The target is a bacterial aspartate 1-decarboxylase, the enzyme that converts aspartate to β-alanine. Its binding site consists mostly of loops, bordered by strand and helix residues, and the binder is an antibody Fv. All structures and outcomes described here are computational predictions, and none has been tested experimentally.

Target sequence: MERIMFRAKIHRATVTQADLDYVGSVTIDQDLLDAADILVNERVDIYNITNGNRLSTYALSGPRGSGVIGINGAAAHLVQPGDLVIIAAYGNFSEEEARTLEPRVVLVDAQNRILDLQPA

Starting design: VH: QVQLVQSGAEVKKPGASVKVSCKASGYTFTDYDMHWVRQAPGQGLEWVGWISLEYGNTFYAQKFRGRVTMTRDTSISTAYMELSRLRSDDTAVYYCARQRRSPRVRSISFDPWGRGTLVTVSS VL: QAVLTQPPSVSGAPGQRVTISCTGSSSNLGAGSYVHWYQQLPGTAPKLLIYENNKRPSGVPDRFSGSKSGTSASLAITGLQAEDEADYYCQSLGDNRVEQVFGGGTQLTVL

The two are predicted to dock like this:
């Protein structure tokens, strides 16, 4: 049996752009994608904390160090710049893989900077 | 030594297209993003757009959307910028510029720059 | 749209100190966007002079320095030399976090 498991997220990121005139996707600072182990063209779900809207799209690379979270295309009706979102990735895992999975959780500040969480 | 070598000057008529190349050497091409910046004679620097050299996706300044296409060929470490439906006010030097890597957020800077390619649009 | 404003020209005599200002807004420089500076000698490509407000790349003399406070940034050149005669541009990230904004440029004349 394979299980669909939460495997990664970028948590409480700030939307920096919403552009109806671009092809539907989410442009994400590549440093954030690397930290979350989310690939370009990978399916992501976006949960808008600010307004409750939810959508599915795919990830595209944005300039490293920009902090960009740009929601493009028809999905731009569901978000505004300044909204807080969760960008989540799921995968299919075998029973063995699912039981050993350690999800990647990337926490960011209001500038979409990765928070440096160190043990106390 | 890190270098960006651009194609030679071009003279075009209004309505034509131009494709400028930028060949990188001295570093791993896909490890860095590329930007294009232009400068009209006697004028300042104007950002044209960005391309991910690893993934090929792009973002263009609003003014150039619909007329500019940025591409790359990773097998020969070369980036390209094509500008269509040329006008006389597109006469400029076009630079490729490598984005520096930085751990800082909200920090995008360029080093090195290509020497520039003069594109002249005249009737 | 983000704008960076520079004086169109400055001048100084050899050995003097000059400063070049770069004024942005609360949404970019005031919100923590870094400022970078480029030197463009006549007939040449721009060269990175100062990055991340106040850092010098290898090979840039320490008589070039940068600072940023609030919505403004400044480039200072001390011990002015004839070869410093060039155009100087500030640059920062635009409001959409992808577009890059250059100042209008400042022409430095060494008298």
């Amino acid at each position: 049996m394979e299980r669909i498991m939460f495997r990664a997220k970028i948590h409480r990121a700030t939307v920096t752009q919403a552009d109806l005139d671009y092809v539907g996707s989410v442009t994400i600072d590549q440093d954030l994608l690397d930290a979350a182990d989310i690939l370009v063209n990978e399916r992501v779900d976006i949960y808008n904390i600010t307004n409750g809207n939810r959508l599915s799209t795919y990830a595209l690379s944005g300039p490293r160090g920009s902090g960009v979270i740009g929601i493009n295309g028809a999905a731009a009706h569901l978000v505004q710049p300044g909204d807080l979102v969760i960008i989540a990735a799921y995968g299919n895992f075998s029973e063995e893989e699912a039981r050993t999975l350690e999800p990647r959780v990337v926490l960011v500040d209001a500038q979409n900077r990765i928070l440096d969480l160190q043990p106390a | 030594q890190v270098q960006l070598v651009q194609s030679g000057a071009e003279v075009k008529k209004p309505g034509a297209s131009v494709k400028v190349s930028c060949k990188a050497s001295g570093y791993t091409f896909t490890d860095y993003d590329m930007h294009w910046v232009r400068q009209a004679p006697g004028q300042g620097l104007e950002w044209v757009g960005w391309i991910s050299l690893e993934y090929g996706n792009t973002f263009y300044a609003q003014k150039f959307r619909g007329r500019v296409t940025m591409t790359r060929d990773t097998s020969i470490s070369t980036a390209y910028m094509e500008l269509s439906r040329l006008r006389s006010d597109d006469t400029a030097v076009y630079y490729c510029a490598r984005q520096r890597r930085s751990p800082r957020v909200r920090s995008i800077s360029f080093d090195p720059w290509g020497r520039g390619t003069l594109v002249t649009v005249s009737s | 749209q983000a704008v960076l404003t520079q004086p169109p020209s400055v001048s100084g005599a050899p050995g003097q100190r000059v400063t070049i200002s770069c004024t942005g807004s609360s949404s970019n420089l005031g919100a923590g966007s870094y400022v970078h500076w480029y030197q463009q000698l006549p007939g040449t490509a721009p060269k990175l002079l100062i990055y991340e407000n106040n850092k010098r790349p290898s090979g840039v003399p320490d008589r070039f320095s940068g600072s940023k406070s609030g919505t403004s940034a400044s480039l200072a050149i001390t011990g002015l030399q004839a070869e410093d005669e060039a155009d100087y541009y500030c640059q920062s990230l635009g409001d959409n976090r992808v577009e890059q904004v250059f100042g209008g440029g400042t022409q430095l004349t060494v008298l």

Antibody residues carry the prefix H: or L: for the heavy or light chain and are numbered sequentially along each chain. Target residues have no prefix. In the starting model, CDR-H2 lies against S61 to P63, CDR-H3 follows R64 to S66 and reaches Q111 and R113, and CDR-L3 meets the surface around T16, S66 and V68. Each step is compared with the reference, the best design up to that point.

Step 1 combines R to A at position H:104, R to L at position H:106 and N to I at position L:96, and the variant ranks higher than the starting design. H:L106 keeps the backbone hydrogen bond to G65 and rests against Q111, where the arginine formed a hydrogen bond. Position H:104 only grazes G65 with either residue, and L:I96 has less contact with Q17 than the asparagine. Elsewhere, H:S107 gains a backbone hydrogen bond to G65, and H:F59 exchanges Q17 for T27. Removing positive charge near R113 may help, but no single mutation can be credited. All three are carried forward.

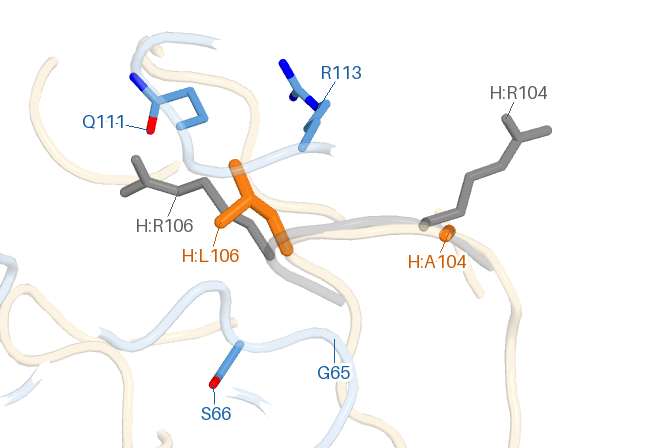
R to L at H:106 and R to A at H:104 are shown near G65, S66, Q111 and R113, with old side chains in gray, new ones in orange and target residues in blue. Only one of the repeated predictions is pictured each time, with dashes for its possible hydrogen bonds; the description keeps to bonds found in a majority of the models.

In step 2, R to G at position H:101 gives a design predicted to bind far more weakly. In the reference, H:R101 lies against R64 despite their like charges. The variant cannot be placed reliably on the target, so its contacts are unknown. Glycine may cost both useful side-chain packing and rigidity in CDR-H3.

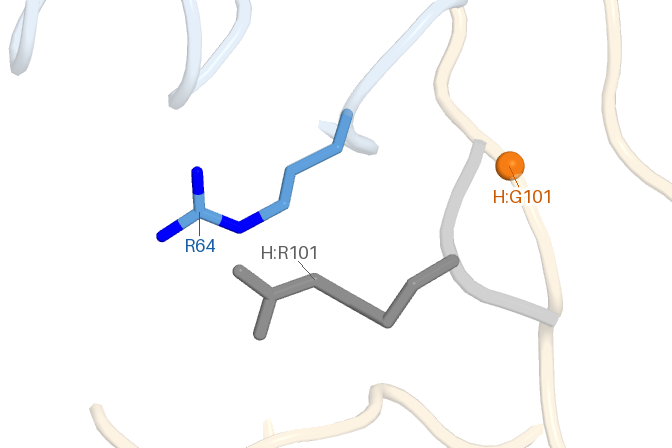
R to G at H:101 is shown beside R64, with the variant overlaid on the reference pose.

Step 3 changes R to S at position L:97, and the modelled interface deteriorates. The arginine lies along T16, S66 and V68, hydrogen bonds to the backbones of S66, G67 and Q111, and also bonds to the Q111 side chain. Serine only brushes Q17, apparently being too small to cover this surface.

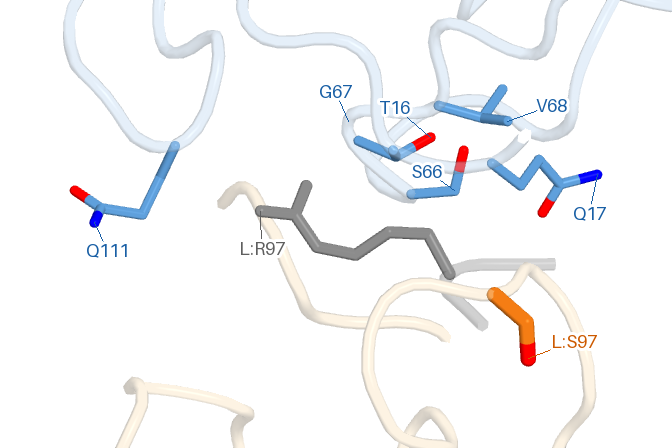
R to S at L:97 is shown among T16, Q17, S66, G67, V68 and Q111.

With R to P at position L:97 in step 4, the ranking is essentially unchanged, and the reference is retained. Proline loses the arginine's hydrogen bonds but, unlike serine, stays in contact with T16 and S66. That packing, perhaps together with a stiffer loop, seems to compensate.

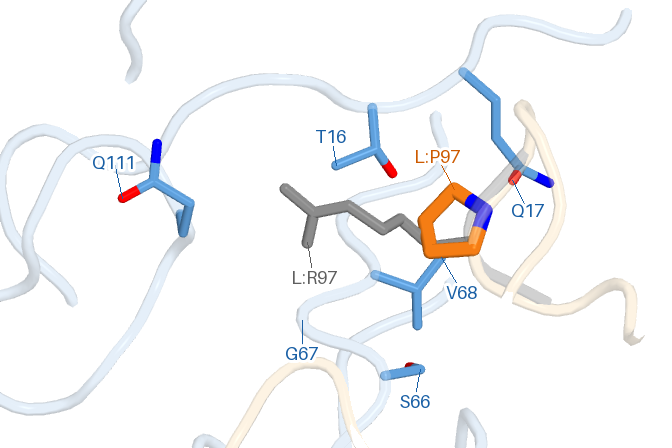
R to P at L:97 is shown with T16, Q17, S66 to V68, and Q111.

Step 5 introduces V to P at position H:105, L to N at position H:106 and R to F at position L:97. This design ranks far lower. The replaced residues contact R113, G65, Q111 and the surface around S66, so both CDR3 loops are altered where they meet the target. The model finds no dependable binding arrangement, and the loss cannot be assigned to one mutation.

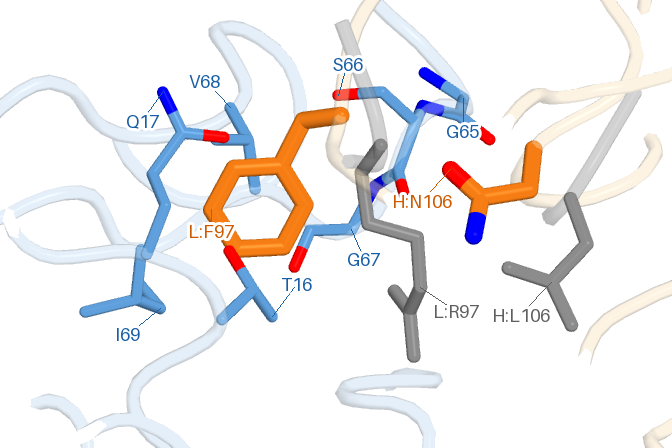
R to F at L:97 and L to N at H:106 are overlaid on the reference pose, near T16, Q17 and G65 to I69.

After L to F at position H:106 in step 6, the antibody is predicted to bind more weakly. Phenylalanine preserves the backbone bond to G65 and the contact with Q111, and also reaches S66. However, L:R97 loses its hydrogen bonds to the S66 and G67 backbones, suggesting that the larger ring disturbs the light chain's hold on the same loop.

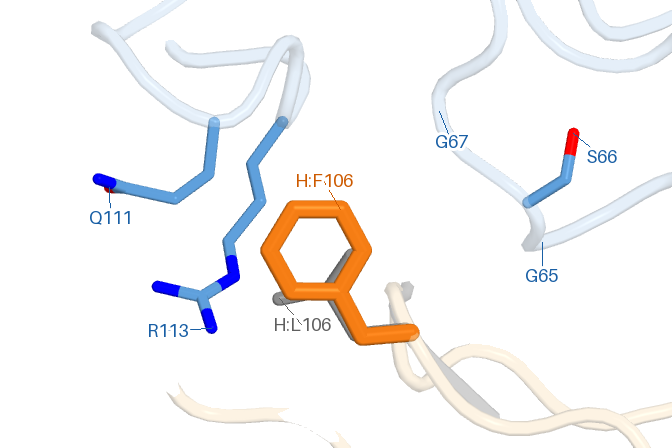
L to F at H:106 is shown with G65, S66, G67, Q111 and R113.

Step 7 combines R to V at position H:101, L to F at position H:106 and R to P at position L:97, and the modelled interface deteriorates sharply. H:F106 and L:P97 make the contacts they make as single mutations. H:V101 loses R64 without finding another lasting partner, and H:S107 loses its backbone bond to G65. A cost for removing H:R101 would agree with step 2, although the valine is not tested alone.

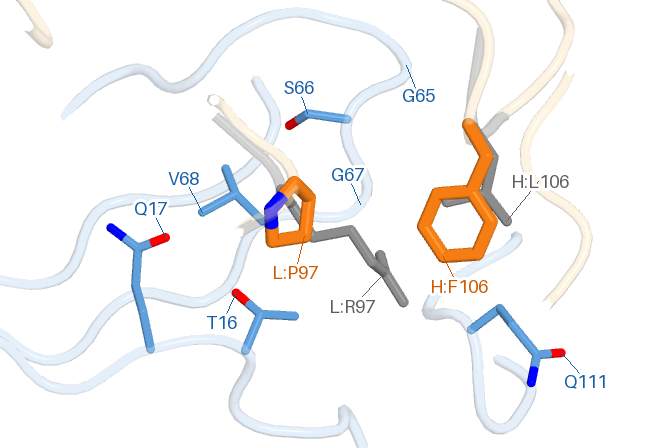
R to P at L:97 and L to F at H:106 are shown near T16, Q17, G65 to V68, and Q111.

Step 8, L to E at position L:93, ranks lower. Leucine sits against S66, whereas glutamate makes no consistent contact with the target. The packing of L:R97 against S66 and of H:F59 against T27 also disappears. A carboxylate is costly to remove from water, which probably makes it a poor substitute at a packing position.

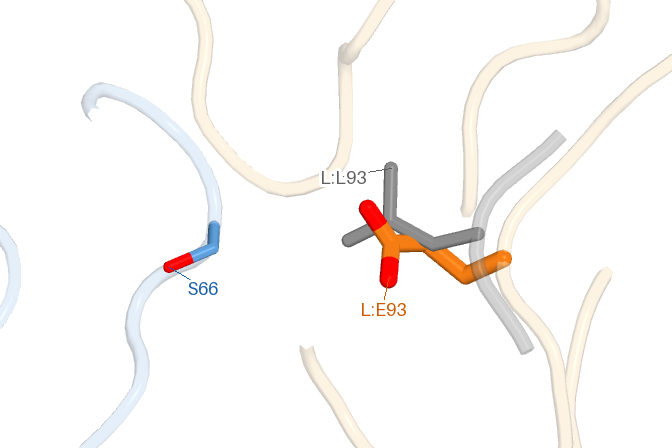
L to E at L:93 is shown next to S66.

In step 9, I to W at position H:108 makes the predicted binding much weaker. Isoleucine touches S66 in the reference, while the variant has no well-defined placement. A plausible explanation is that the bulky indole does not fit so close to the target loop.

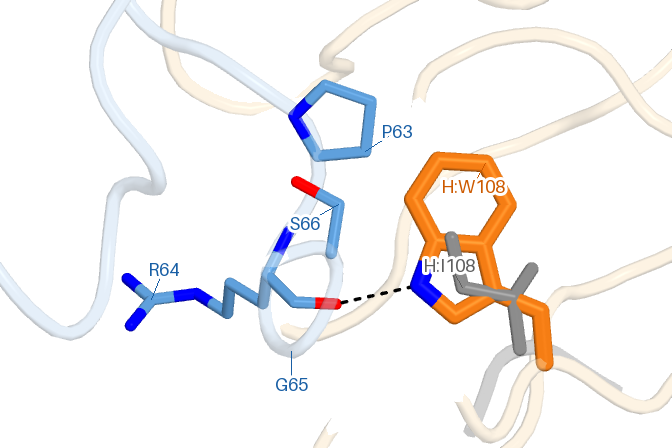
I to W at H:108 is shown alongside P63, R64, G65 and S66.

Step 10 makes three mutations, S to Q at position H:52, N to K at position H:57 and S to H at position H:102, and ranks far lower. In the reference, H:N57 hydrogen bonds to the S61 backbone, while H:S52 and H:S102 only skim S61 and D31, respectively. Loss of that bond or crowding by the larger side chains could be responsible, but the variant's placement is too uncertain to tell.

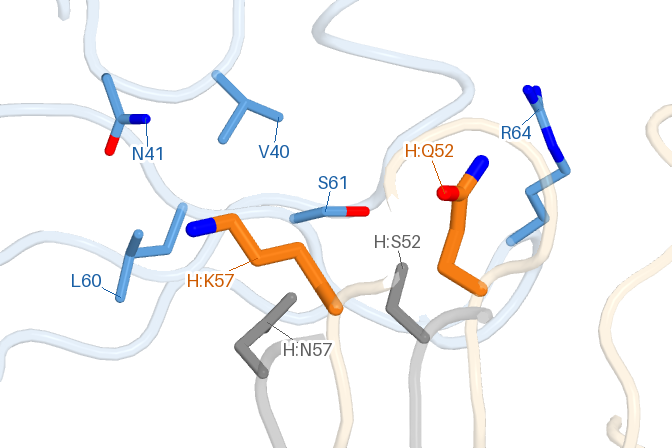
N to K at H:57 and S to Q at H:52 are shown with V40, N41, L60, S61 and R64.

Step 11 changes L to P at position H:106, and the design is predicted to bind more tightly. Proline keeps the Q111 contact but gives up the backbone bond to G65. Its neighbours engage more fully: H:V105 gains contact with G65 and hydrogen bonds through its backbone to R113, and H:I108 reaches P63. L:R97 loses its bond to G67. Proline may hold CDR-H3 in a shape whose fit outweighs these losses, and the variant becomes the reference.

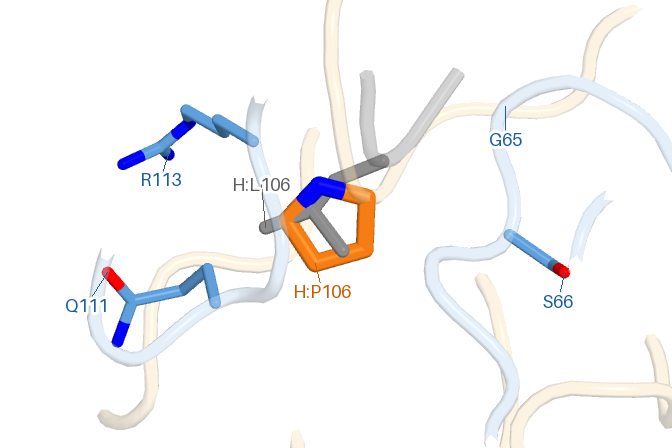
L to P at H:106 is shown with G65, S66, Q111 and R113.

With Q to L at position H:99 in step 12, the modelled interface improves. Glutamine hydrogen bonds to the R64 backbone, whereas leucine makes a nonpolar contact with that residue. H:D33 takes over the backbone bond, settles against R64 and forms a salt bridge with it. The salt bridge from H:R65 to D19 is lost, as are the bond from H:V105 to R113 and the contact of H:I108 with P63. Leucine appears to open R64 to a charged partner, and it is carried forward.

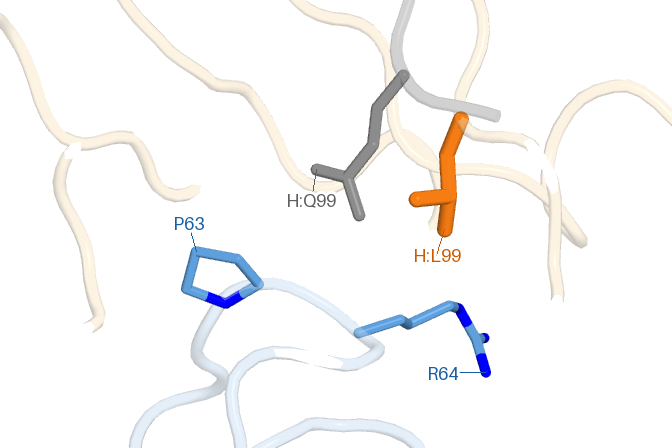
Q to L at H:99 is shown beside P63 and R64.

Step 13 combines D to Y at position H:31, S to D at position H:52 and L to F at position H:99. The resulting design ranks lower. H:Y31 loses the aspartate's marginal contact with R64, H:D52 trades a hydrogen bond to Q30 for a salt bridge with R64, and H:F99 still lies against R64. H:W50 and H:N57 gain contacts with Q30, but H:D33 loses its bond to the R64 backbone and H:E54 its bond to Q30. The added salt bridge seems not to offset this rearrangement, though the mutations' effects cannot be separated.

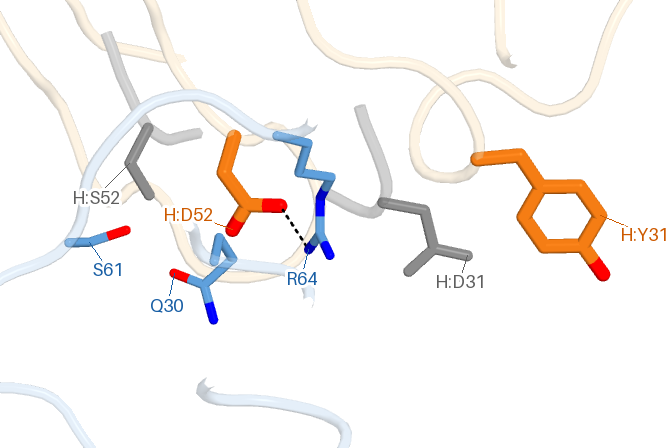
S to D at H:52 and D to Y at H:31 are shown with Q30, S61 and R64.

In step 14, D to S at position H:33 causes the modelled interface to deteriorate severely. The salt bridge, hydrogen bond and packing with R64 all vanish, and serine finds no stable partner. H:S52 and H:E54 also lose their bonds to Q30, while L:Y34 gains one to R113. This supports the inference that the pairing of H:D33 with R64 underlies the gain in step 12.

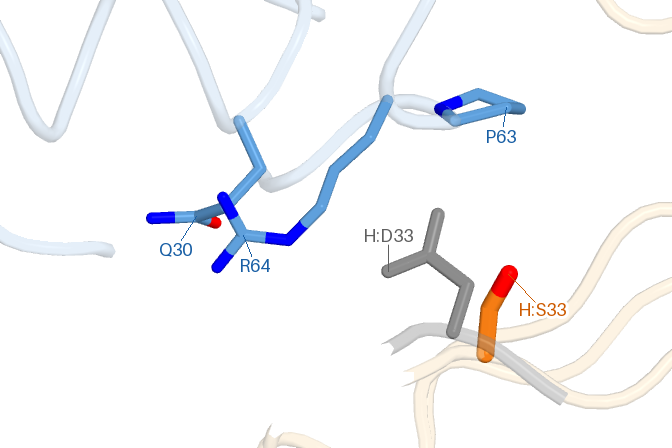
D to S at H:33 is shown with Q30, P63 and R64.

Step 15 changes R to Q at position L:97, and the variant is predicted to bind more weakly. Glutamine retains only the hydrogen bond from its backbone to Q17, losing the arginine's contacts with T16, S66, V68 and Q111. Contacts of H:P103 with R113, H:V105 with G65 and L:A31 with Q111 go as well. Like serine, glutamine lacks the packing against T16 and S66 that proline preserves, which may explain why only proline matches arginine.

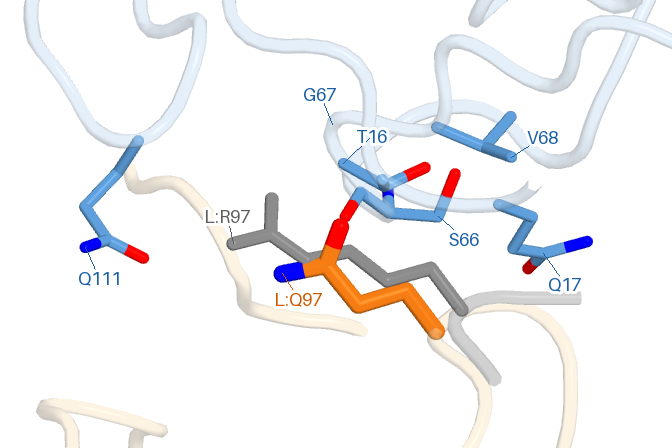
R to Q at L:97 is shown among T16, Q17, S66, G67, V68 and Q111.

The best design overall is the one from step 12, which ranks far higher than the start and has a confidently predicted interface. It carries Q to L at H:99, R to A at H:104, R to P at H:106 and N to I at L:96.

Final design: VH: QVQLVQSGAEVKKPGASVKVSCKASGYTFTDYDMHWVRQAPGQGLEWVGWISLEYGNTFYAQKFRGRVTMTRDTSISTAYMELSRLRSDDTAVYYCARLRRSPAVPSISFDPWGRGTLVTVSS VL: QAVLTQPPSVSGAPGQRVTISCTGSSSNLGAGSYVHWYQQLPGTAPKLLIYENNKRPSGVPDRFSGSKSGTSASLAITGLQAEDEADYYCQSLGDIRVEQVFGGGTQLTVL

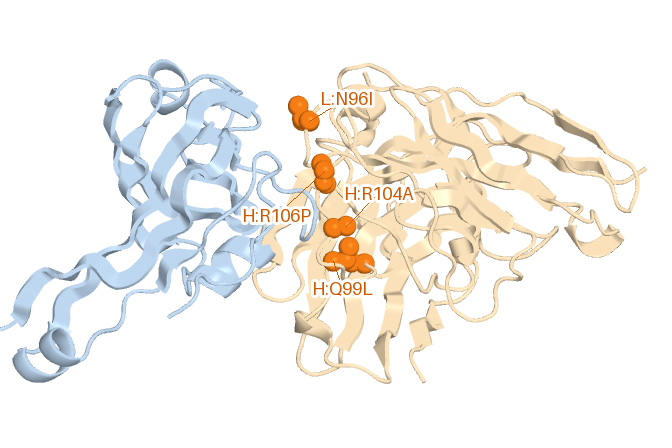
The whole final complex is shown with the target in pale blue, the antibody in pale orange and the side chains that differ from the start as orange spheres.

The predictions favor a binder that closely follows the target from S61 to V68 and surrounds R64. At that arginine they favor aspartate at H:33 for charge pairing, leucine at H:99 for packing, and the long arginine side chain at H:101, which also forms a salt bridge with D31 in the final model. Around G65 and S66 they favor medium-sized aliphatic residues at H:108 and L:93, and proline at H:106, with the H:S107 backbone bonded to G65. Position L:97 appears to need a side chain that lies against T16 and S66, either arginine or, in the earlier reference where it is tested alone, proline. CDR-H2 adds aromatic contacts and hydrogen bonds around Q30 and S61. The predictions disfavor large aromatic rings at H:106 and H:108, glutamate at L:93, serine or glutamine at L:97, and shortening H:D33 or H:R101, even though the latter sits beside a like charge.